Designing a minibinder for an H-NS-like protein

The target is the DNA-binding protein H-NS-like C-terminal domain-containing protein from Burkholderiaceae.

Target sequence: MQTYRELLAARDRLERDIERAREEEIGLVIASIWQQMDEYGLTVEDLQRYRSKPLHRRRAVPKYRDPRSGATWSGRGRPPSWFDPRAERDFLILK

Starting binder sequence: SDDDDDDDDDLFEMIDMIIDIILVDLKYRKAKRRYRRLLAEGADGEAIARAKRRMRRYARRLDRLMRRYREFKAQ

Here is the predicted structure of the unmutated complex.
């Protein structure tokens, strides 16, 4: 049976091994990211351009839909012409 | 293979995940360097513990992001 101190040393070794394994997995994910960028024709400049834009230009989850046209709106910024705040629930995207 | 709107949404979601992974990995590496520096200097035990917790917090965040990215790739 291992002593308490031997068990603590084994735990510390395992923690270091986990850290190394995590860093190796990060490397594989980054390589996969570069492959995906090539497939989509993306460059590092494209990613930098995406990050320099205002936050409200990021993809926003639609919250409302115009029942006539099917157009959507996230609820952020200036409301579209079809949206009526007095009848908000008529436009809410349920579920 | 004719779902054009889905392809654009998937691309933007992928870009968000990629950016988050890269940014959190940079913060993890910075926190790891600080933790290792404090250990080597023989710093105060409370300072070492705080640095270790910060490093571990980023590690957990990175693990969650990598899992989400793998799930996205697998559909």
């Amino acid at each position: 049976m291992q002593t308490y101190r031997e068990l603590l040393a084994a735990r510390d070794r395992l923690e270091r091994d986990i850290e190394r394994a995590r860093e190796e997995e990060i490397g594989l994910v980054i390589a996969s990211i570069w492959q995906q960028m090539d497939e989509y024709g993306l460059t590092v400049e494209d990613l930098q351009r995406y990050r320099s834009k205002p936050l409200h230009r990021r993809r926003a989850v639609p919250k409302y839909r115009d029942p006539r046209s099917g157009a959507t709106w996230s609820g952020r910024g200036r409301p579209p012409s079809w949206f009526d705040p007095r009848a908000e629930r008529d436009f809410l995207i349920l579920k | 293979s004719d779902d054009d709107d889905d392809d654009d949404d998937d691309l933007f979601e992928m870009i968000d995940m990629i950016i988050d992974i890269i940014l959190v990995d940079l913060k993890y590496r910075k926190a790891k360097r600080r933790y290792r520096r404090l250990l080597a200097e023989g710093a105060d035990g409370e300072a070492i513990a705080r640095a270790k917790r910060r490093m571990r917090r980023y590690a957990r965040r990175l693990d969650r992001l990598m899992r989400r990215y793998r799930e996205f790739k697998a559909q």

All structures and binding changes described here are computational predictions, not experimental observations.

Step 1. Problem: The starting design is the first parent, meaning the best design so far, and it has no reliably placed contacts. What does the binder swap K32→R do in helix 1? Solution: Predicted affinity is about the same, and the parent stays. The binder's placement remains uncertain, so exchanging one positive side chain for another reveals little.

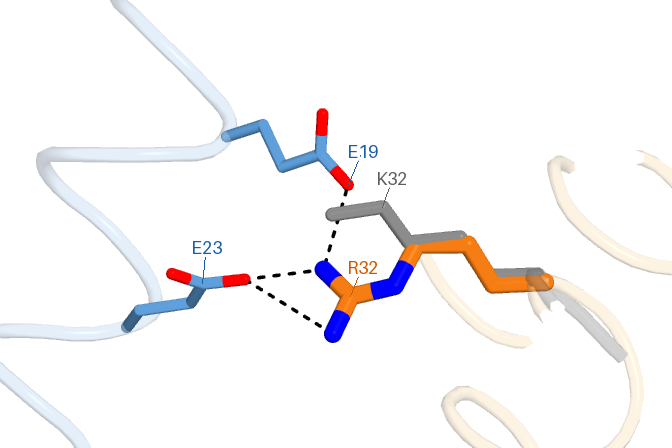
Binder swap K32→R near target E19 and E23, with the old side chain overlaid in gray, the new one in orange and target residues in blue. Here and below, any dashes link polar atoms that lie close in one sampled model; the description keeps to bonds found in a majority of the models.

Step 2. Problem: Neither M14 in binder helix 1 nor Y69 in helix 2 has a defined partner. How do M14→L and Y69→M fare together? Solution: The pair is predicted to be tolerated, without gain, and is not kept. Both positions stay hydrophobic, and the binder still lacks a dependable pose.

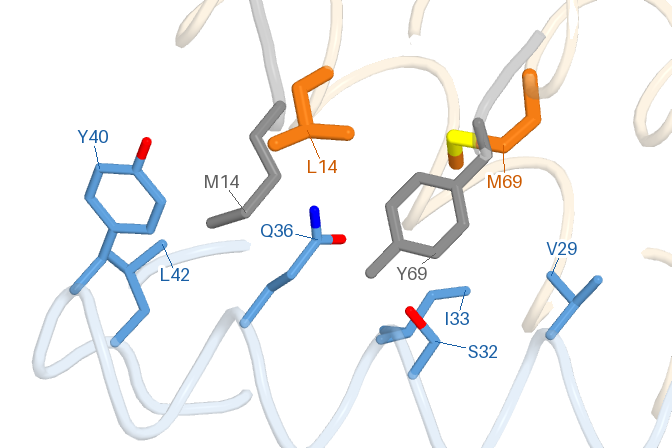
Binder swaps Y69→M and M14→L, with target V29, S32, I33, Q36, Y40 and L42.

Step 3. Problem: What follows from R56→K and M66→Q, at two binder helix 2 positions whose contacts are unresolved? Solution: The modelled interaction is essentially unchanged, so the parent remains. One swap preserves a positive charge and the other adds polarity, but no trustworthy arrangement emerges.

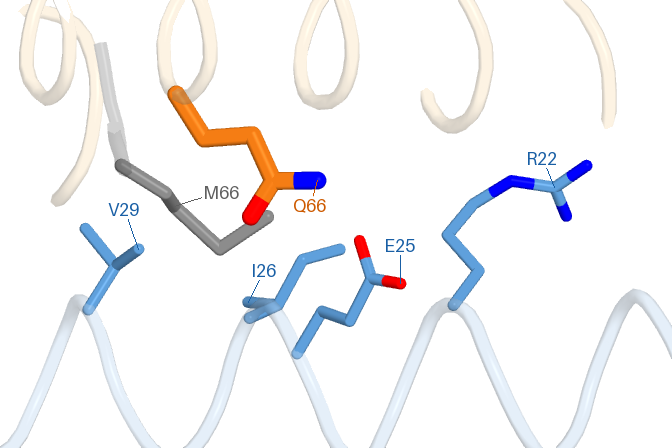
Binder swap M66→Q, with target R22, E25, I26 and V29.

Step 4. Problem: Binder I18 and I21, in helix 1, have no assignable contacts. What happens with I18→V and I21→M? Solution: Predicted affinity stays level, and neither swap is carried forward. This variant does have a definite pose, with V18 against target I33 and M21 against target V29 and I33. Nonpolar side chains plausibly suit that patch, though the contacts bring no overall advantage.

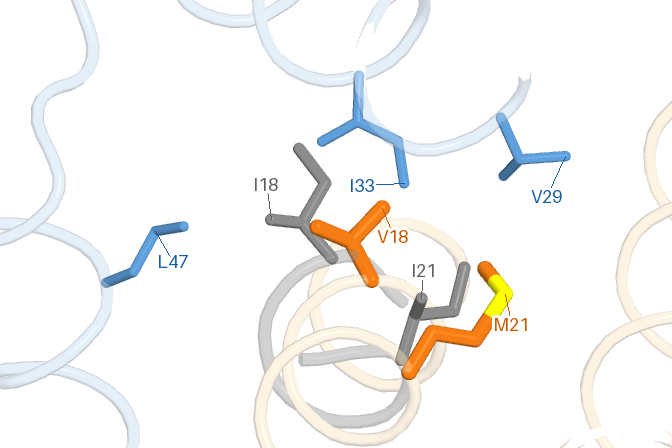
Binder swaps I21→M and I18→V, with target V29, I33 and L47.

Step 5. Problem: Binder K32 has no settled partner in the parent. Does reversing its charge with K32→E matter? Solution: The calculation is indifferent, and the parent stands. Glutamate, like arginine before it, leaves the binder's position on the target unresolved.

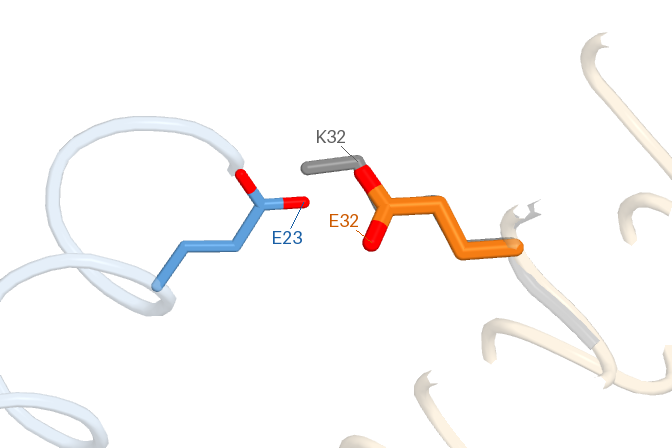
Binder swap K32→E near target E23, with the old binder overlaid on the new pose.

Step 6. Problem: How does the binder respond to A59→K and M66→S in helix 2, where the old residues cannot be placed against the target? Solution: Predicted affinity is lower, and the pair is dropped. Added charge or lost hydrophobic surface could be responsible, but there are no reliable contacts to explain the decline.

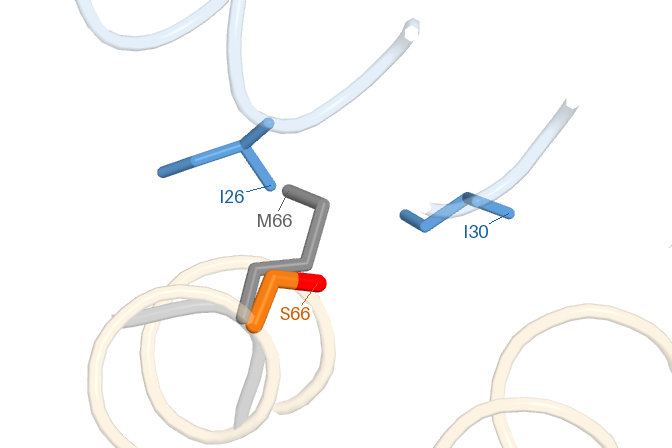
Binder swap M66→S near target I26 and I30, with the two binders superimposed.

Step 7. Problem: Binder D16 lies in helix 1, with no established target neighbor. What does D16→Q change? Solution: The swap is predicted to be tolerated but offers no advantage, so it is set aside. Removing this negative charge leaves the docking just as doubtful.

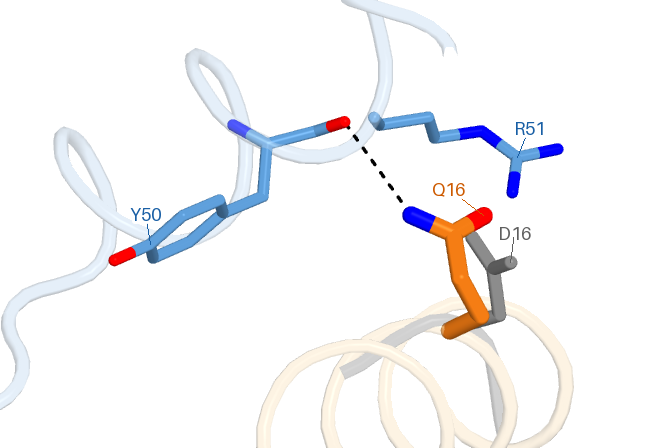
Binder swap D16→Q near target Y50 and R51, with the old binder overlaid.

Step 8. Problem: What comes of pairing L11→Q in binder helix 1 with R56→W in helix 2, both at sites with undetermined contacts? Solution: The modelled interaction is about as strong as before, and the starting design remains the parent. The new amide and aromatic ring yield no credible pose to interpret.

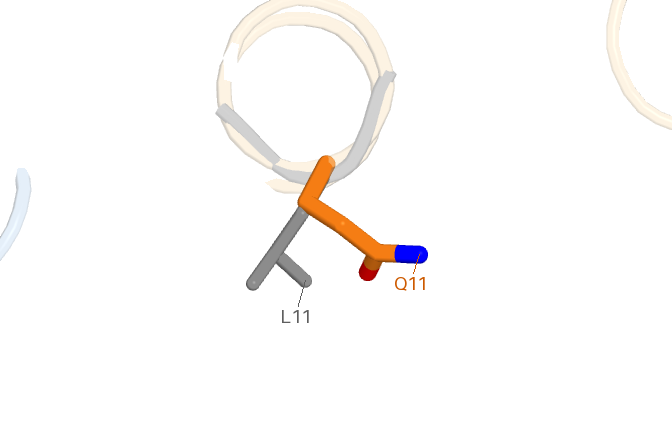
Binder swap L11→Q in an overlay, with no target residue close enough to draw.

Step 9. Problem: Binder L23 in helix 1 and K73 in helix 2 also lack defined partners. What is the effect of L23→E and K73→M? Solution: Predicted affinity is far higher, and this variant becomes the parent. The binder now adopts a clear pose, in which its E23 forms a salt bridge with target R51 and its M73 rests against target Q36. A charge pair on one helix and packing on the other may fix the orientation, but neither swap can be credited alone.

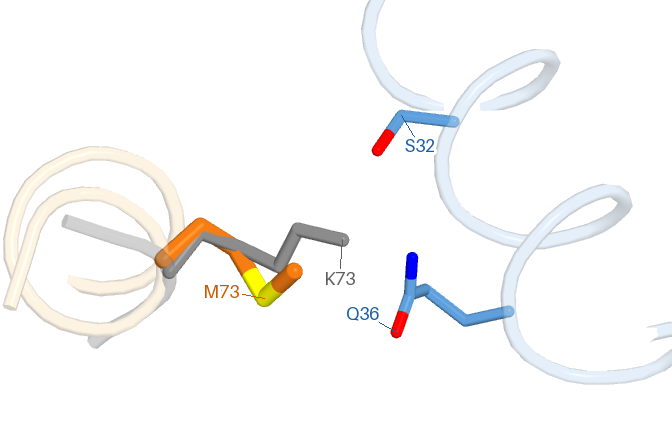
Binder swap K73→M, with target S32 and Q36.

Step 10. Problem: In helix 1 of the new parent, I15 touches target L42 and Y50, while I21 touches target V29 and I33. What happens on shortening both through I15→V and I21→V? Solution: Predicted affinity hardly moves, and the parent keeps its isoleucines. V15 retains target Y50 and V21 retains target I33, but each loses its other partner. Valine apparently preserves enough hydrophobic packing.

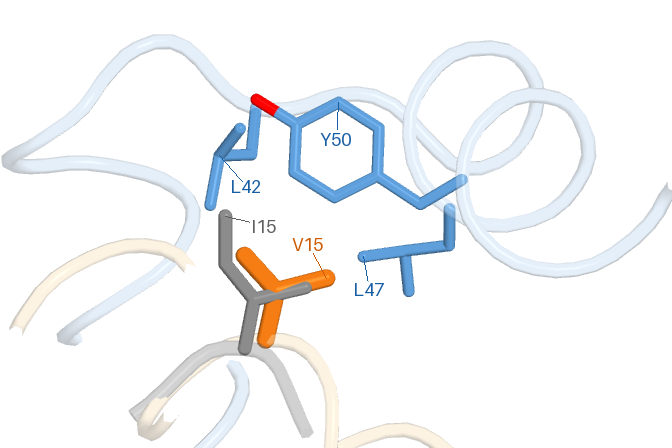
Binder swap I15→V, with target L42, L47 and Y50.

Step 11. Problem: On binder helix 2, D63 forms a salt bridge with target R22, and Y69 lies against target V29, S32 and I33, hydrogen bonding to S32. How do D63→W and Y69→V fare? Solution: The modelled interface deteriorates sharply, and both swaps are discarded. The binder can no longer be placed with confidence. Tryptophan cannot supply the salt bridge, and valine lacks tyrosine's reach and hydroxyl group, so either swap or both could be responsible.

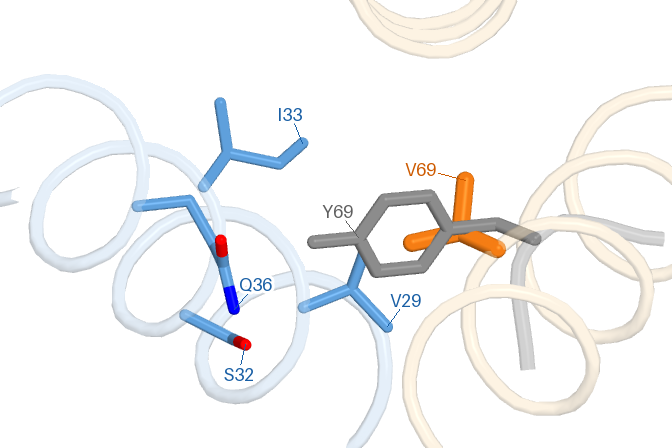
Binder swap Y69→V, with target V29, S32, I33 and Q36.

Step 12. Problem: Binder F12 in helix 1 makes no consistent contact, whereas L62 in helix 2 meets target I26. What do F12→V and L62→F do? Solution: The pair is strongly disfavored by the calculation and is not kept. V12 only grazes target Y50, F62 lies against target R22, and the pose shifts. Binder L11, I18 and Y28 gain contacts with target L42, V29 and R22, respectively, while binder M14, I15 and I21 lose target Y40, L42 and V29. The ring at position 62 may fit poorly where leucine sits, although its effect is not isolated.

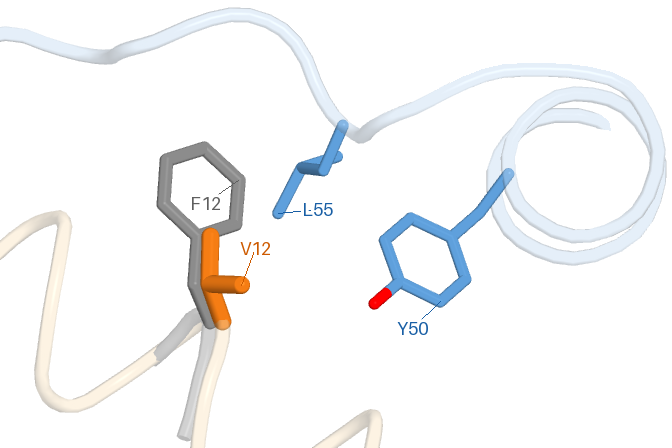
Binder swap F12→V near target Y50 and L55, with the old binder overlaid.

Step 13. Problem: Binder F12 still has no steady partner, and Y69 covers target V29, S32 and I33. What about F12→H with Y69→W? Solution: The modelled interaction gets stronger, and both swaps enter the parent. H12 meets target Y50, while W69 keeps tyrosine's contacts, including a hydrogen bond to target S32, and extends to target Q36. Binder I18 also picks up target L47. Tryptophan's broad ring and hydrogen bond donor plausibly suit this partly polar patch, but histidine may share the credit.

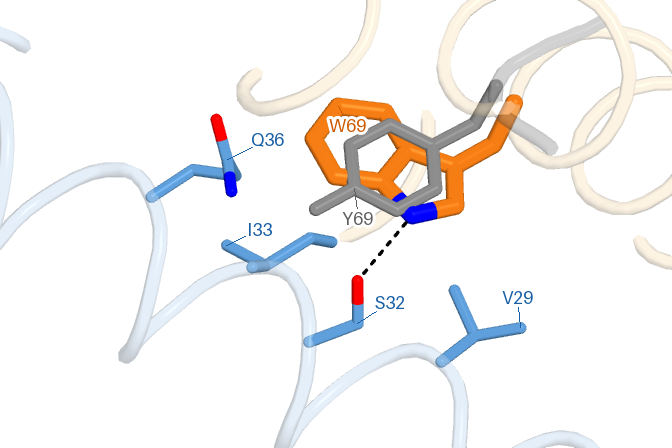
Binder swap Y69→W, with target V29, S32, I33 and Q36.

Step 14. Problem: Binder D25, in helix 1, only brushes target I26 and I30. What does D25→L do? Solution: The modelled interface improves, giving a new parent. L25 packs against both isoleucines, and the likely benefit is that a nonpolar side chain replaces a charge beside a hydrophobic surface. Elsewhere, binder Y28 trades a hydrogen bond to target E23 for packing against target R22, and binder R29 forms a salt bridge with target E23. Binder I18 and I19 lose contact with target M37 and L47, respectively.

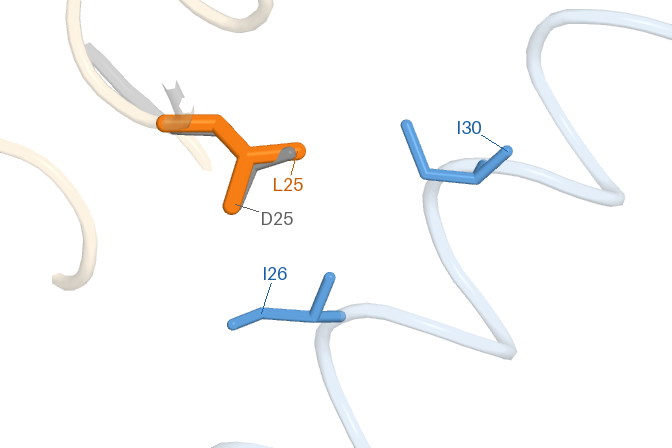
Binder swap D25→L, with target I26 and I30.

Step 15. Problem: Binder L11 in helix 1 rests on target Y40, and A59 in helix 2 on target R22. What results from L11→S and A59→Q? Solution: Together they are predicted to be damaging, so the parent stays. S11 scarcely reaches target Y40, while Q59 still meets target R22. Binder Y28 and D63 lose their contacts with that arginine, and binder R56 loses its salt bridge to target E15, although binder K32 gains one to target E19. Reduced packing at position 11, crowding around the arginine, or both may explain the loss.

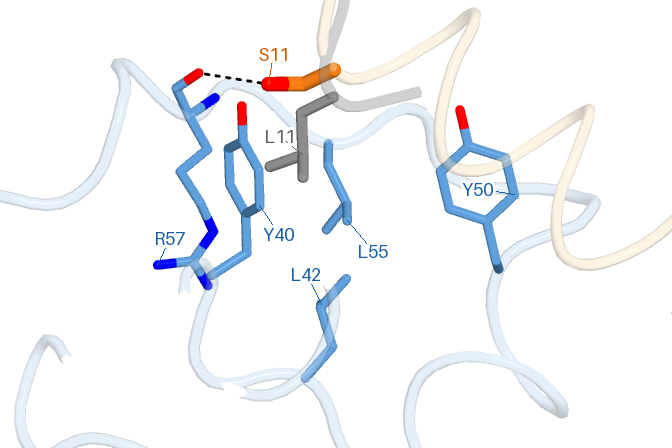
Binder swap L11→S, with target Y40, L42, Y50, L55 and R57.

Step 16. Problem: Binder D10, early in helix 1, has no persistent target contact. Does the charge reversal D10→R make a difference? Solution: Predicted affinity is much the same, and the swap is not adopted. R10 finds no lasting partner either, which probably explains why its charge matters little.

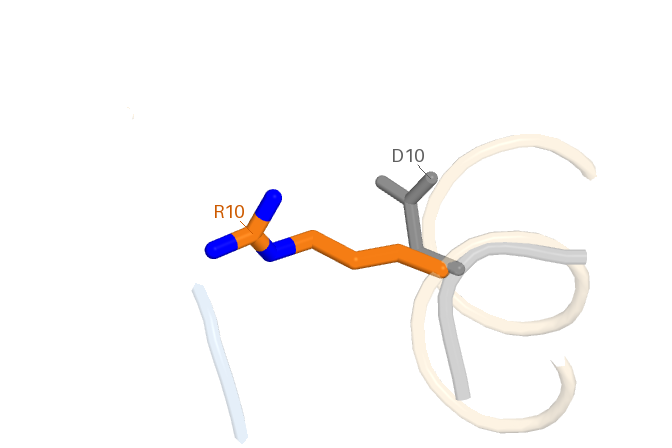
Binder swap D10→R in an overlay, with no target residue close enough to draw.

The best design overall is the parent from step 14. It carries F12→H, L23→E, D25→L, Y69→W and K73→M, and its predicted affinity is far higher than that of the starting design.

Final binder sequence: SDDDDDDDDDLHEMIDMIIDIIEVLLKYRKAKRRYRRLLAEGADGEAIARAKRRMRRYARRLDRLMRRWREFMAQ

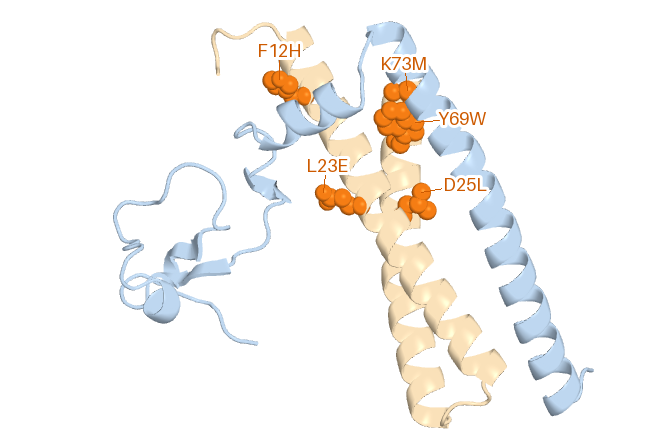
The final complex, with the target in pale blue, the binder in pale orange and side chains that differ from the start as orange spheres.

What does this target want from a binder? The predictions favor nonpolar side chains along target I26, V29, I30 and I33, supplied by binder I18, I21, L25, L62 and M66. Leucine at position 25 is the clearest lesson, because its gain comes from a single swap. Binder L11, H12, M14 and I15 extend the packing across target Y40, L42, L47 and Y50. Paired swaps suggest a large aromatic residue that can hydrogen bond at position 69, with methionine nearby at 73.

Around this core, the model favors complementary charges. Binder E23, D20 and D63 pair with target R51, R59 and R22, respectively, while binder R29, K32, R36, R56 and R70 meet the target's acidic stretch of E15, E19, E23 and E25. Binder R68 lies near the like-charged target R59, a possible liability that no step tests.

The predictions argue against aspartate at binder position 25. Paired swaps also advise caution with small residues at 11 or 69 and added bulk at 59, 62 or 63, where the binder meets target R22 and I26.